Interviewer: The target is a dinitrogenase iron-molybdenum cofactor biosynthesis protein, and the site is a mostly helical patch on its surface.

Its sequence is: MKICVTATGPGLEAPADPRFGRCAYFVIVDVDTMVAESISNSSASAASGAGIQAAQTIANAGAAALITGNIGPNAAETLKAAGVKVYLASGGTVREAVERFKKGELTETSSASVQPHSGMGRGGGRGGGRGGGRGQGGQNR

The starting design is a 67-residue minibinder: PPPFTDRQLRILYAINRIFVRESGVDRDPAVLLAEMMAEFERRYRAGAYGSQDDAIRWMKELLAARQ

Predicted complex (target, then binder):
């Protein structure tokens, strides 16, 4: 399993970078072997779309999870589409972030922070039929 | 043969949905993606090698040309 940590430099001993789209490096770590691949973030100075481009980079590198300090809504949507789980953490080194992830000490940013719906405020005809399977229970014990 | 995995295609679709939403164009993002992938395949066969970044750049160019 590979995970990504946003960092200020390459390798496991680099400080974690709290920014996702504008961090200096993505460090891709195989959590089973602790072998790391470091990718310079070429989109860090982009005028726009840095978070989306960052999401593409780490997904293409094979990351199943991301550890970062913060993430924008477009980047989060893109990572969700890619099936990449996002965990929030701050401080320490890449190695320390990976170790906390392996111990289950990090909090996943789940769909609980889903952005407002894109124009769907109407209750479209939700399946109007309901199973009325109430009734004959096993009353006998 | 298509140069993109299923995961890459899901990412391109998400990017296309975001673009349509933010620009306000009255286009179906799935139809736009299909059109862009057809044009990308044509260019790929003509010797224009692409990464996913190239496909997104071409996606933006095609959307601009079709407006």
């Amino acid at each position: 399993m590979k995970i990504c940590v946003t960092a200020t430099g390459p390798g496991l001993e680099a400080p974690a970078d709290p920014r996702f789209g504008r961090c200096a490096y993505f460090v891709i770590v195989d959590v089973d072997t602790m072998v790391a691949e470091s990718i310079s973030n070429s989109s860090a100075s982009a005028a726009s779309g840095a978070g989306i481009q960052a999401a593409q980079t780490i997904a293409n590198a094979g990351a199943a999870a991301l550890i970062t300090g913060n993430i924008g809504p477009n980047a989060a949507e893109t990572l969700k589409a890619a099936g990449v789980k996002v965990y929030l953490a701050s401080g320490g080194t890449v190695r320390e972030a990976v170790e906390r992830f392996k111990k289950g000490e990090l909090t996943e940013t789940s769909s609980a922070s889903v952005q407002p719906h894109s124009g769907m405020g109407r209750g479209g005809g939700r399946g109007g039929g309901r199973g009325g399977g109430r009734g004959q229970g096993g009353q006998n014990r | 043969p298509p140069p993109f995995t299923d995961r890459q295609l899901r990412i391109l679709y998400a990017i296309n949905r975001i673009f349509v939403r933010e620009s306000g164009v009255d286009r179906d993002p799935a139809v736009l993606l299909a059109e862009m992938m057809a044009e990308f395949e044509r260019r790929y066969r003509a010797g224009a090698y692409g990464s996913q970044d190239d496909a997104i750049r071409w996606m933006k160019e095609l959307l601009a040309a079709r407006q």

What does the site offer?

Designer: The target presents nonpolar I52, A59, A81 and A82, polar Q56, N60, N74 and T78, acidic E77, and a loop at G62 and A63. The binder faces them with helices 1 and 3. All structures and binding changes here are computed by a model, not measured.

Interviewer: Each step makes swaps in the current lead, the best binder so far. What does R7→N + I15→F + R17→Y + E22→D do to the start?

Designer: It is predicted to weaken binding greatly. In the start, R7 hydrogen-bonds to the target backbone at A59, A63 and A82, I15 rests against target I52 and Q56, and E22 hydrogen-bonds to target N74. Shorter side chains at 7 and 22 may not reach, but the variant has no reliable placement to show this.

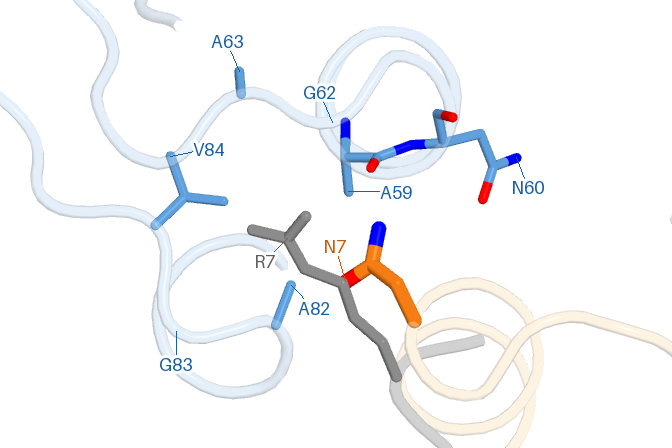
R7→N overlaid on the earlier pose near target A59, A63 and A82, with the old side chain gray, the new one orange and target residues blue. Dashes in these pictures mark polar contacts in a single prediction; some don't hold up in repeat predictions, and the text doesn't count them.

Interviewer: And R7→S + I15→T + R17→I + I56→L?

Designer: Predicted binding is much weaker, and the new contacts are uncertain. Serine lacks arginine's reach and threonine offers less nonpolar surface than isoleucine, so helix 1 may lose its hold in two places.

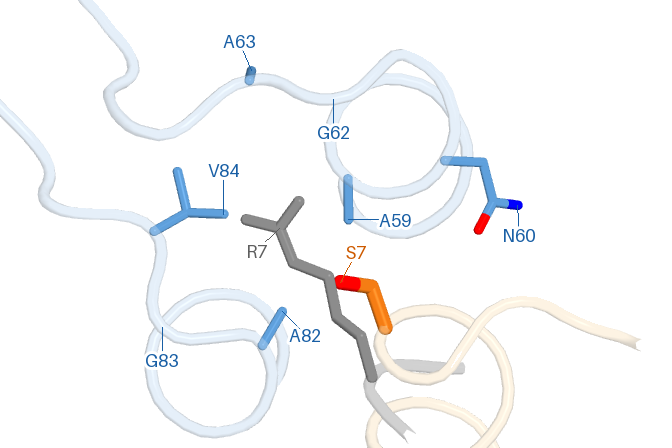
R7→S overlaid on the earlier pose near target A59, A63 and A82.

Interviewer: What about R17→K + R21→Q + D53→E?

Designer: That variant is predicted to bind far worse, with no dependable pose. Neutral glutamine cannot reproduce R21's salt bridge to target E77, and lengthening D53 could disturb its hydrogen bond to target Q56.

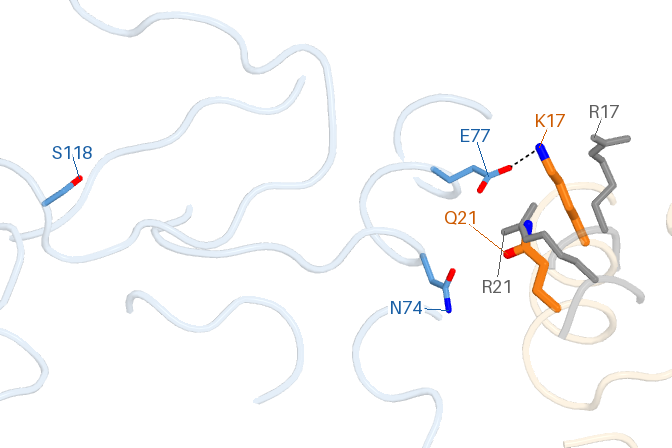
R21→Q and R17→K with target N74 and E77.

Interviewer: How does N16→G + R45→A + Q52→E fare?

Designer: It is predicted to strengthen binding greatly and becomes the current lead. On binder helix 3, Q52 hydrogen-bonds to target N60, whereas E52 bonds to both Q56 and N60 of the target. A carboxylate can accept hydrogen bonds from both amides, which plausibly explains the gain. Binder positions 16 and 45 make no steady contact before or after, though they could contribute indirectly.

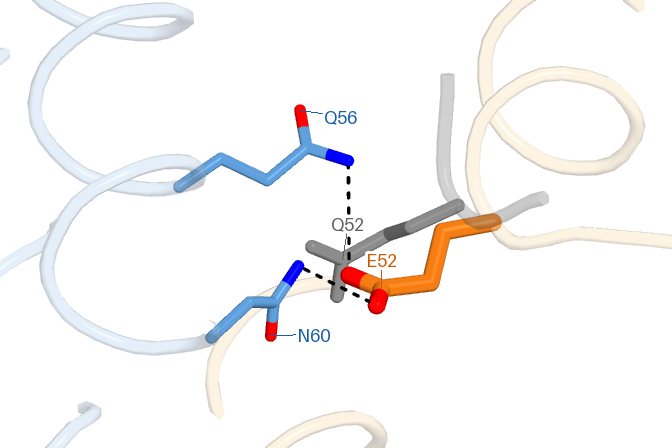
Q52→E with target Q56 and N60.

Interviewer: From that lead, what comes of R10→D + I18→M + D53→K?

Designer: Predicted binding is far weaker, and no clear pose emerges. In the lead, R10 hydrogen-bonds to the backbone of target A81, and I18 nestles against target I52, N74 and E77. Aspartate cannot replace arginine as a donor, and flexible methionine may fit less snugly.

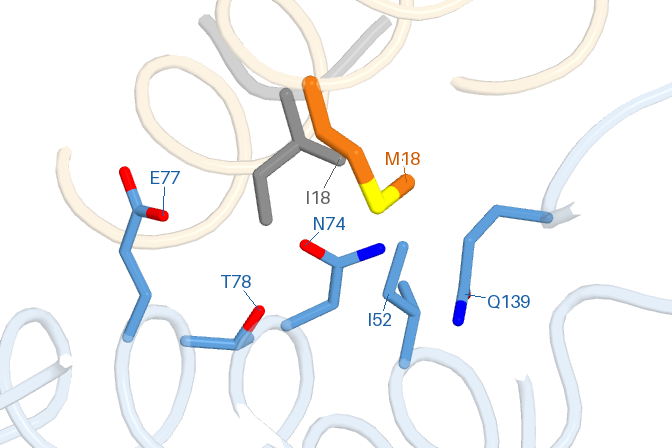
I18→M overlaid on the earlier pose near target I52, N74 and E77.

Interviewer: What happens with A14→S + E22→A + E52→R?

Designer: The set is predicted to destabilize the complex severely. The new geometry is unresolved, but alanine cannot make E22's hydrogen bond to target N74, and arginine puts a longer, positive group where E52 meets target Q56 and N60.

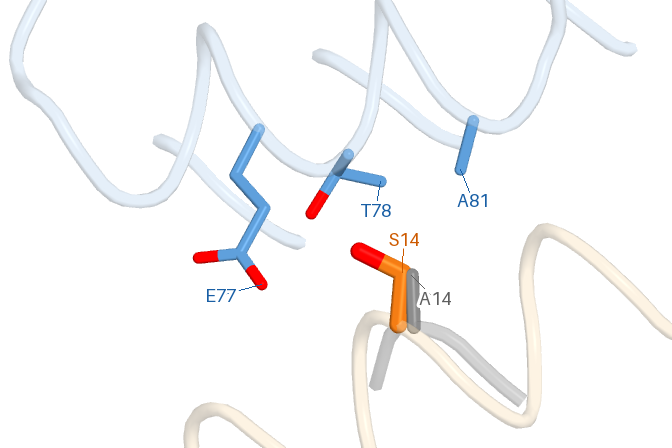
A14→S with target E77, T78 and A81.

Interviewer: And R7→V + A14→I + I18→V + D53→E?

Designer: This is predicted to diminish binding sharply, leaving no trustworthy pose. Valine's side chain cannot hydrogen-bond to the target backbone as R7 does. A14 only grazes target E77, T78 and A81, but there may be too little room for isoleucine.

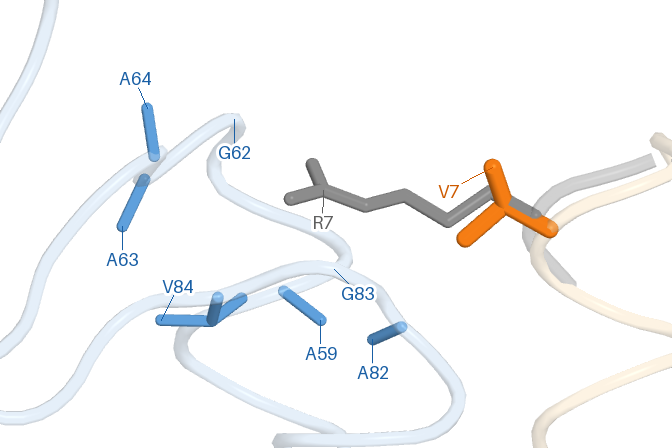
R7→V overlaid on the earlier pose near target A59, A63 and A82.

Interviewer: What does I18→N + F19→Y + E22→T + K60→Y give?

Designer: Much weaker predicted binding, with the binder's placement in doubt. Asparagine puts a polar amide where I18 meets nonpolar target I52, and threonine may be too short to inherit E22's bond to target N74.

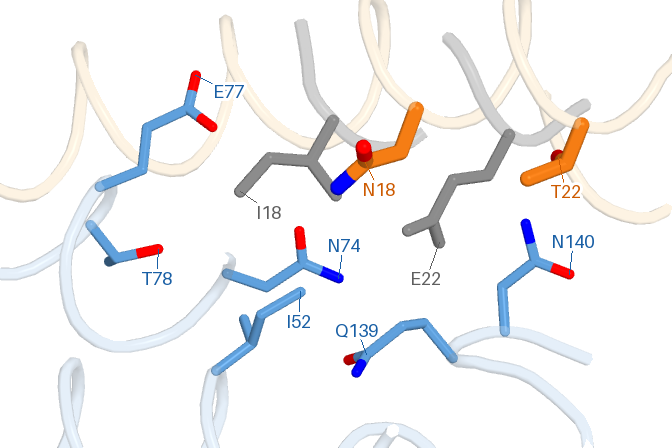
I18→N and E22→T overlaid on the earlier pose near target I52, N74 and E77.

Interviewer: How about I11→A + F19→Q + E22→R + D53→E?

Designer: It is predicted to bind much worse and has no settled pose. Alanine would trim the surface that I11 lays against target A82, while arginine reverses the charge facing target N74. Every variant containing D53→E fares poorly, but that swap never appears alone.

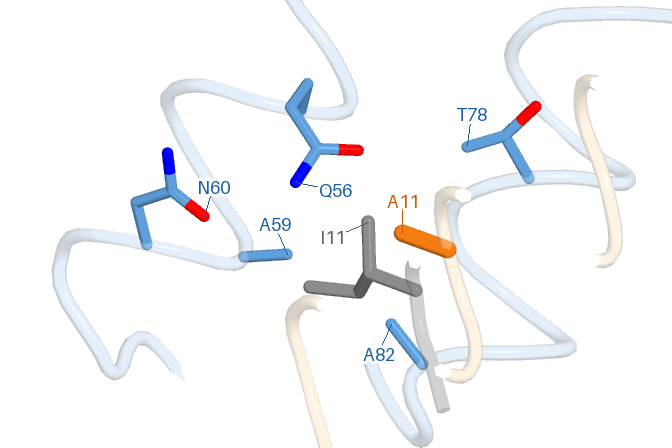
I11→A with target Q56, T78 and A82.

Interviewer: And I11→T + V31→E + I56→M + L62→F?

Designer: This step is predicted to boost binding, and all four swaps join the current lead. On binder helix 3, I56 only brushes target Q56, while M56 packs against it, perhaps because methionine is longer and more pliable. I15 also gains contact with target T78.

In exchange, I11's packing against target A82 gives way to light touches from T11, and R7 loses its bond to target A63. Binder positions 31 and 62 have no steady target contact in either form. No single swap can take the credit.

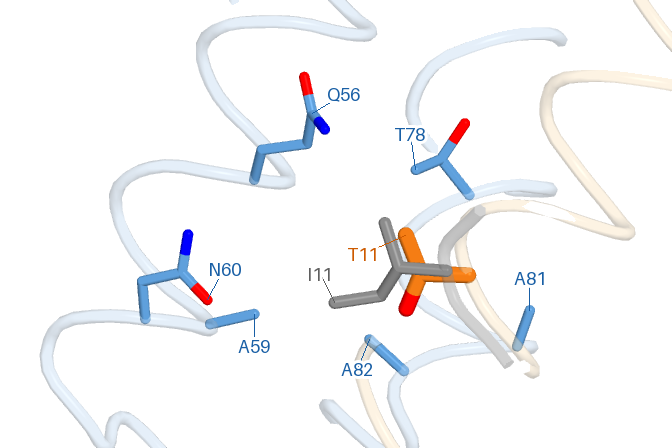
I11→T with target Q56, T78, A81 and A82.

Interviewer: On that background, what about Q8→L + R17→Y + E22→D + D53→N?

Designer: It is predicted to weaken binding greatly. In this lead, Q8 hydrogen-bonds to target N60, and R17, unengaged in the start, forms a salt bridge with target E77. Leucine cannot make the former nor tyrosine the latter, although the variant's own contacts are unclear.

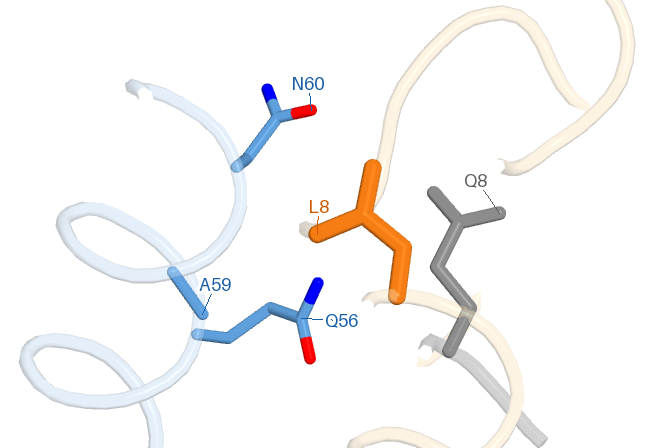
Q8→L with target Q56, A59 and N60.

Interviewer: What follows from R21→N + E52→L + D53→Q?

Designer: Predicted binding is far weaker, without a convincing pose. R21 engages target N74 and E77, and E52 engages target Q56 and N60. A short, neutral asparagine and a nonpolar leucine probably undo polar contacts at both ends of the site.

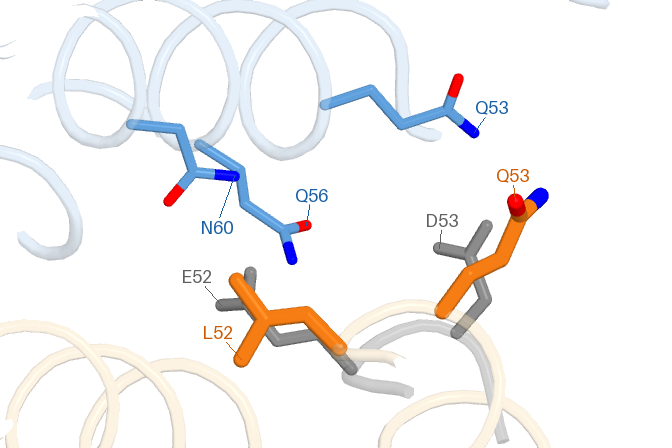
E52→L and D53→Q with target Q53, Q56 and N60.

Interviewer: And R7→L + Q8→H + R10→M + T11→N?

Designer: They are predicted to destabilize the complex greatly, and its arrangement becomes uncertain. The lead's R7 and R10 bond to the target backbone at A59, A81 and A82. Leucine and methionine might seem suited to an alanine patch, but their side chains cannot donate those hydrogen bonds.

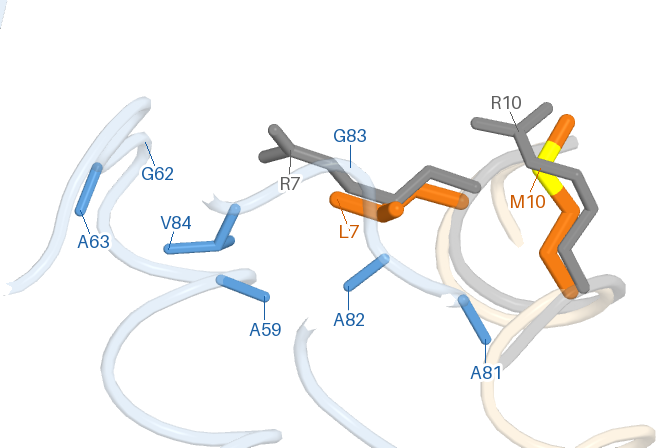
R7→L and R10→M overlaid on the earlier pose near target A59, A81 and A82.

Interviewer: How does Q8→L + A14→K + F19→Y + E22→K do?

Designer: It is predicted to bind far worse and cannot be placed reliably. Leucine again lacks the amide that Q8 offers target N60. Lysines at 14 and 22 add positive charge near the binder's own R17 and R21, possibly disturbing their approach to target E77.

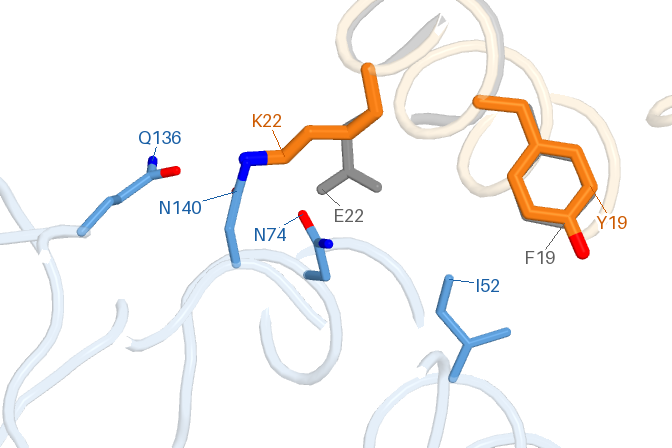
E22→K and F19→Y overlaid on the earlier pose near target I52 and N74.

Interviewer: What of Q8→A + R10→Y + I18→F + R21→F?

Designer: That is predicted to diminish binding steeply. It replaces the binder's polar partners for target N60, A81 and E77, and a rigid ring may crowd I18's spot beside target I52. With no firm pose, that remains an inference.

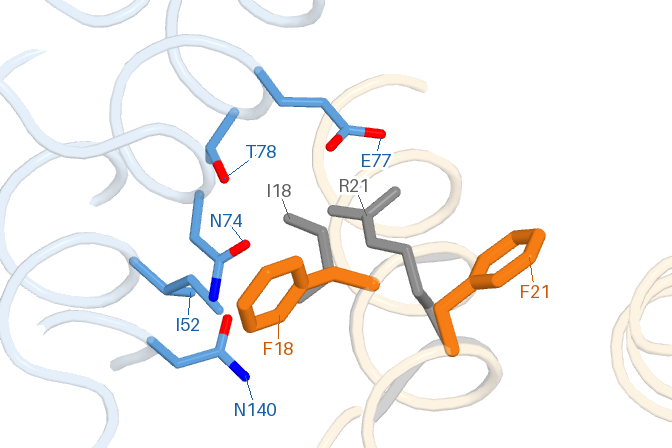
I18→F and R21→F overlaid on the earlier pose near target I52, N74 and E77.

Interviewer: And A14→R + R21→V + E52→L?

Designer: Predicted binding is much weaker, and the interface is ill defined. Valine and leucine cannot supply the polar contacts of R21 and E52. Arginine at 14 could in principle pair with target E77, but the combination shows no sign of a rescue.

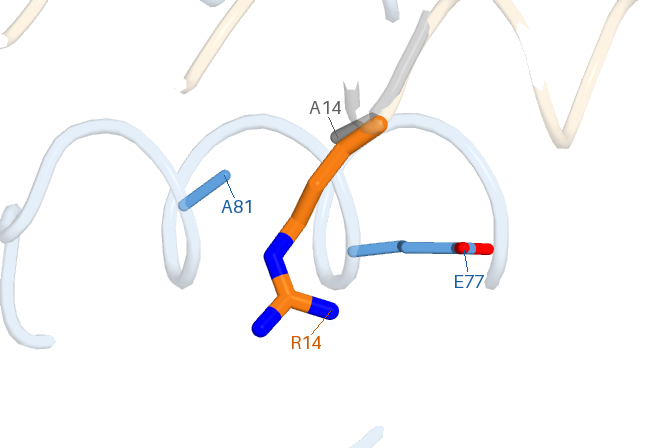
A14→R overlaid on the earlier pose near target E77 and A81.

Interviewer: What is the result of I18→N + F19→V + D53→L + M56→V?

Designer: It is predicted to weaken binding severely, with no credible pose. As before, asparagine may be too polar for I18's packing role, and valine probably lacks M56's reach toward target Q56.

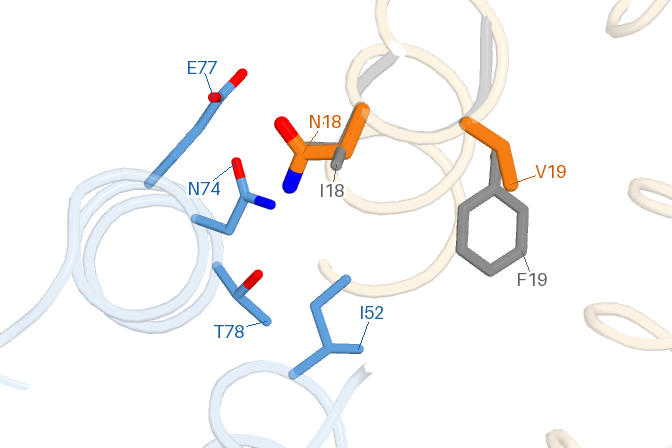
I18→N and F19→V overlaid on the earlier pose near target I52, N74 and E77.

Interviewer: How about T11→I + I15→L + E52→M?

Designer: This variant is predicted to bind much worse, and here the new contacts can be read. I11 regains its packing against target A82. However, L15 keeps only target I52, where I15 also meets Q56 and T78, and I18 loses its packing against target I52. M52 merely skims target Q56, without E52's hydrogen bonds. These losses seem to outweigh the restored contact.

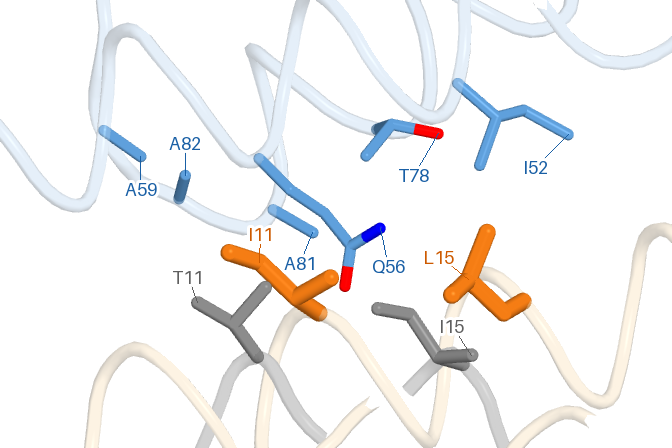
I15→L and T11→I with target I52, Q56, T78 and A82.

Interviewer: And R7→Y + I15→F + F19→M + M56→F?

Designer: The set is predicted to destabilize the complex greatly. Aromatic rings replace R7 against target A59 and A82, I15 against target I52, Q56 and T78, and M56 against target Q56. They may be too bulky, but the pose is too uncertain to establish a cause.

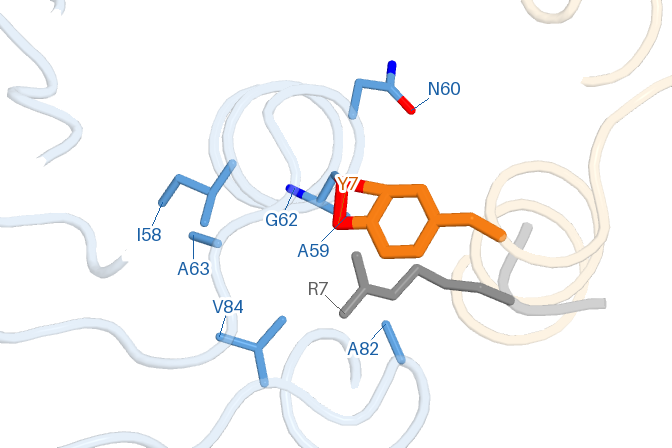
R7→Y with target A59, A63 and A82.

Interviewer: Which design comes out best overall?

Designer: The one carrying N16→G + R45→A + Q52→E together with I11→T + V31→E + I56→M + L62→F. Its predicted binding is far stronger than the start's, and its interface is modelled with confidence.

Its sequence is: PPPFTDRQLRTLYAIGRIFVRESGVDRDPAELLAEMMAEFERRYAAGAYGSEDDAMRWMKEFLAARQ

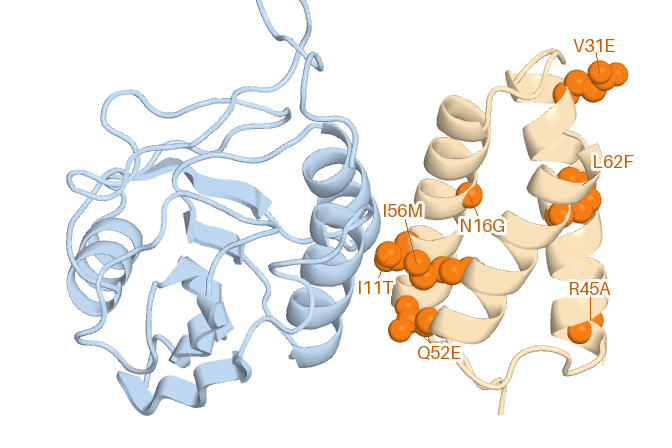
The whole final complex, with the target pale blue, the binder pale orange and side chains that differ from the start as orange spheres.

Interviewer: So what does this target want from a binder?

Designer: On binder helix 1, the predictions favor a nonpolar center with polar flanks. Isoleucines at 15 and 18 cover target I52 and its surroundings. On one side, arginines at 7 and 10 bond to the backbone of the target's alanine patch, and glutamine at 8 meets target N60. On the other, arginines at 17 and 21 pair with target E77, and glutamate at 22 meets target N74. On helix 3, they favor glutamate at 52 for target Q56 and N60, with methionine at 56 against target Q56.

They disfavor combinations that shorten those polar side chains, strip or reverse their charges, enlarge the alanine at 14, or put aromatic or polar groups at 15 and 18. Because every step changes several residues at once, each preference is an inference from grouped swaps and modelled contacts.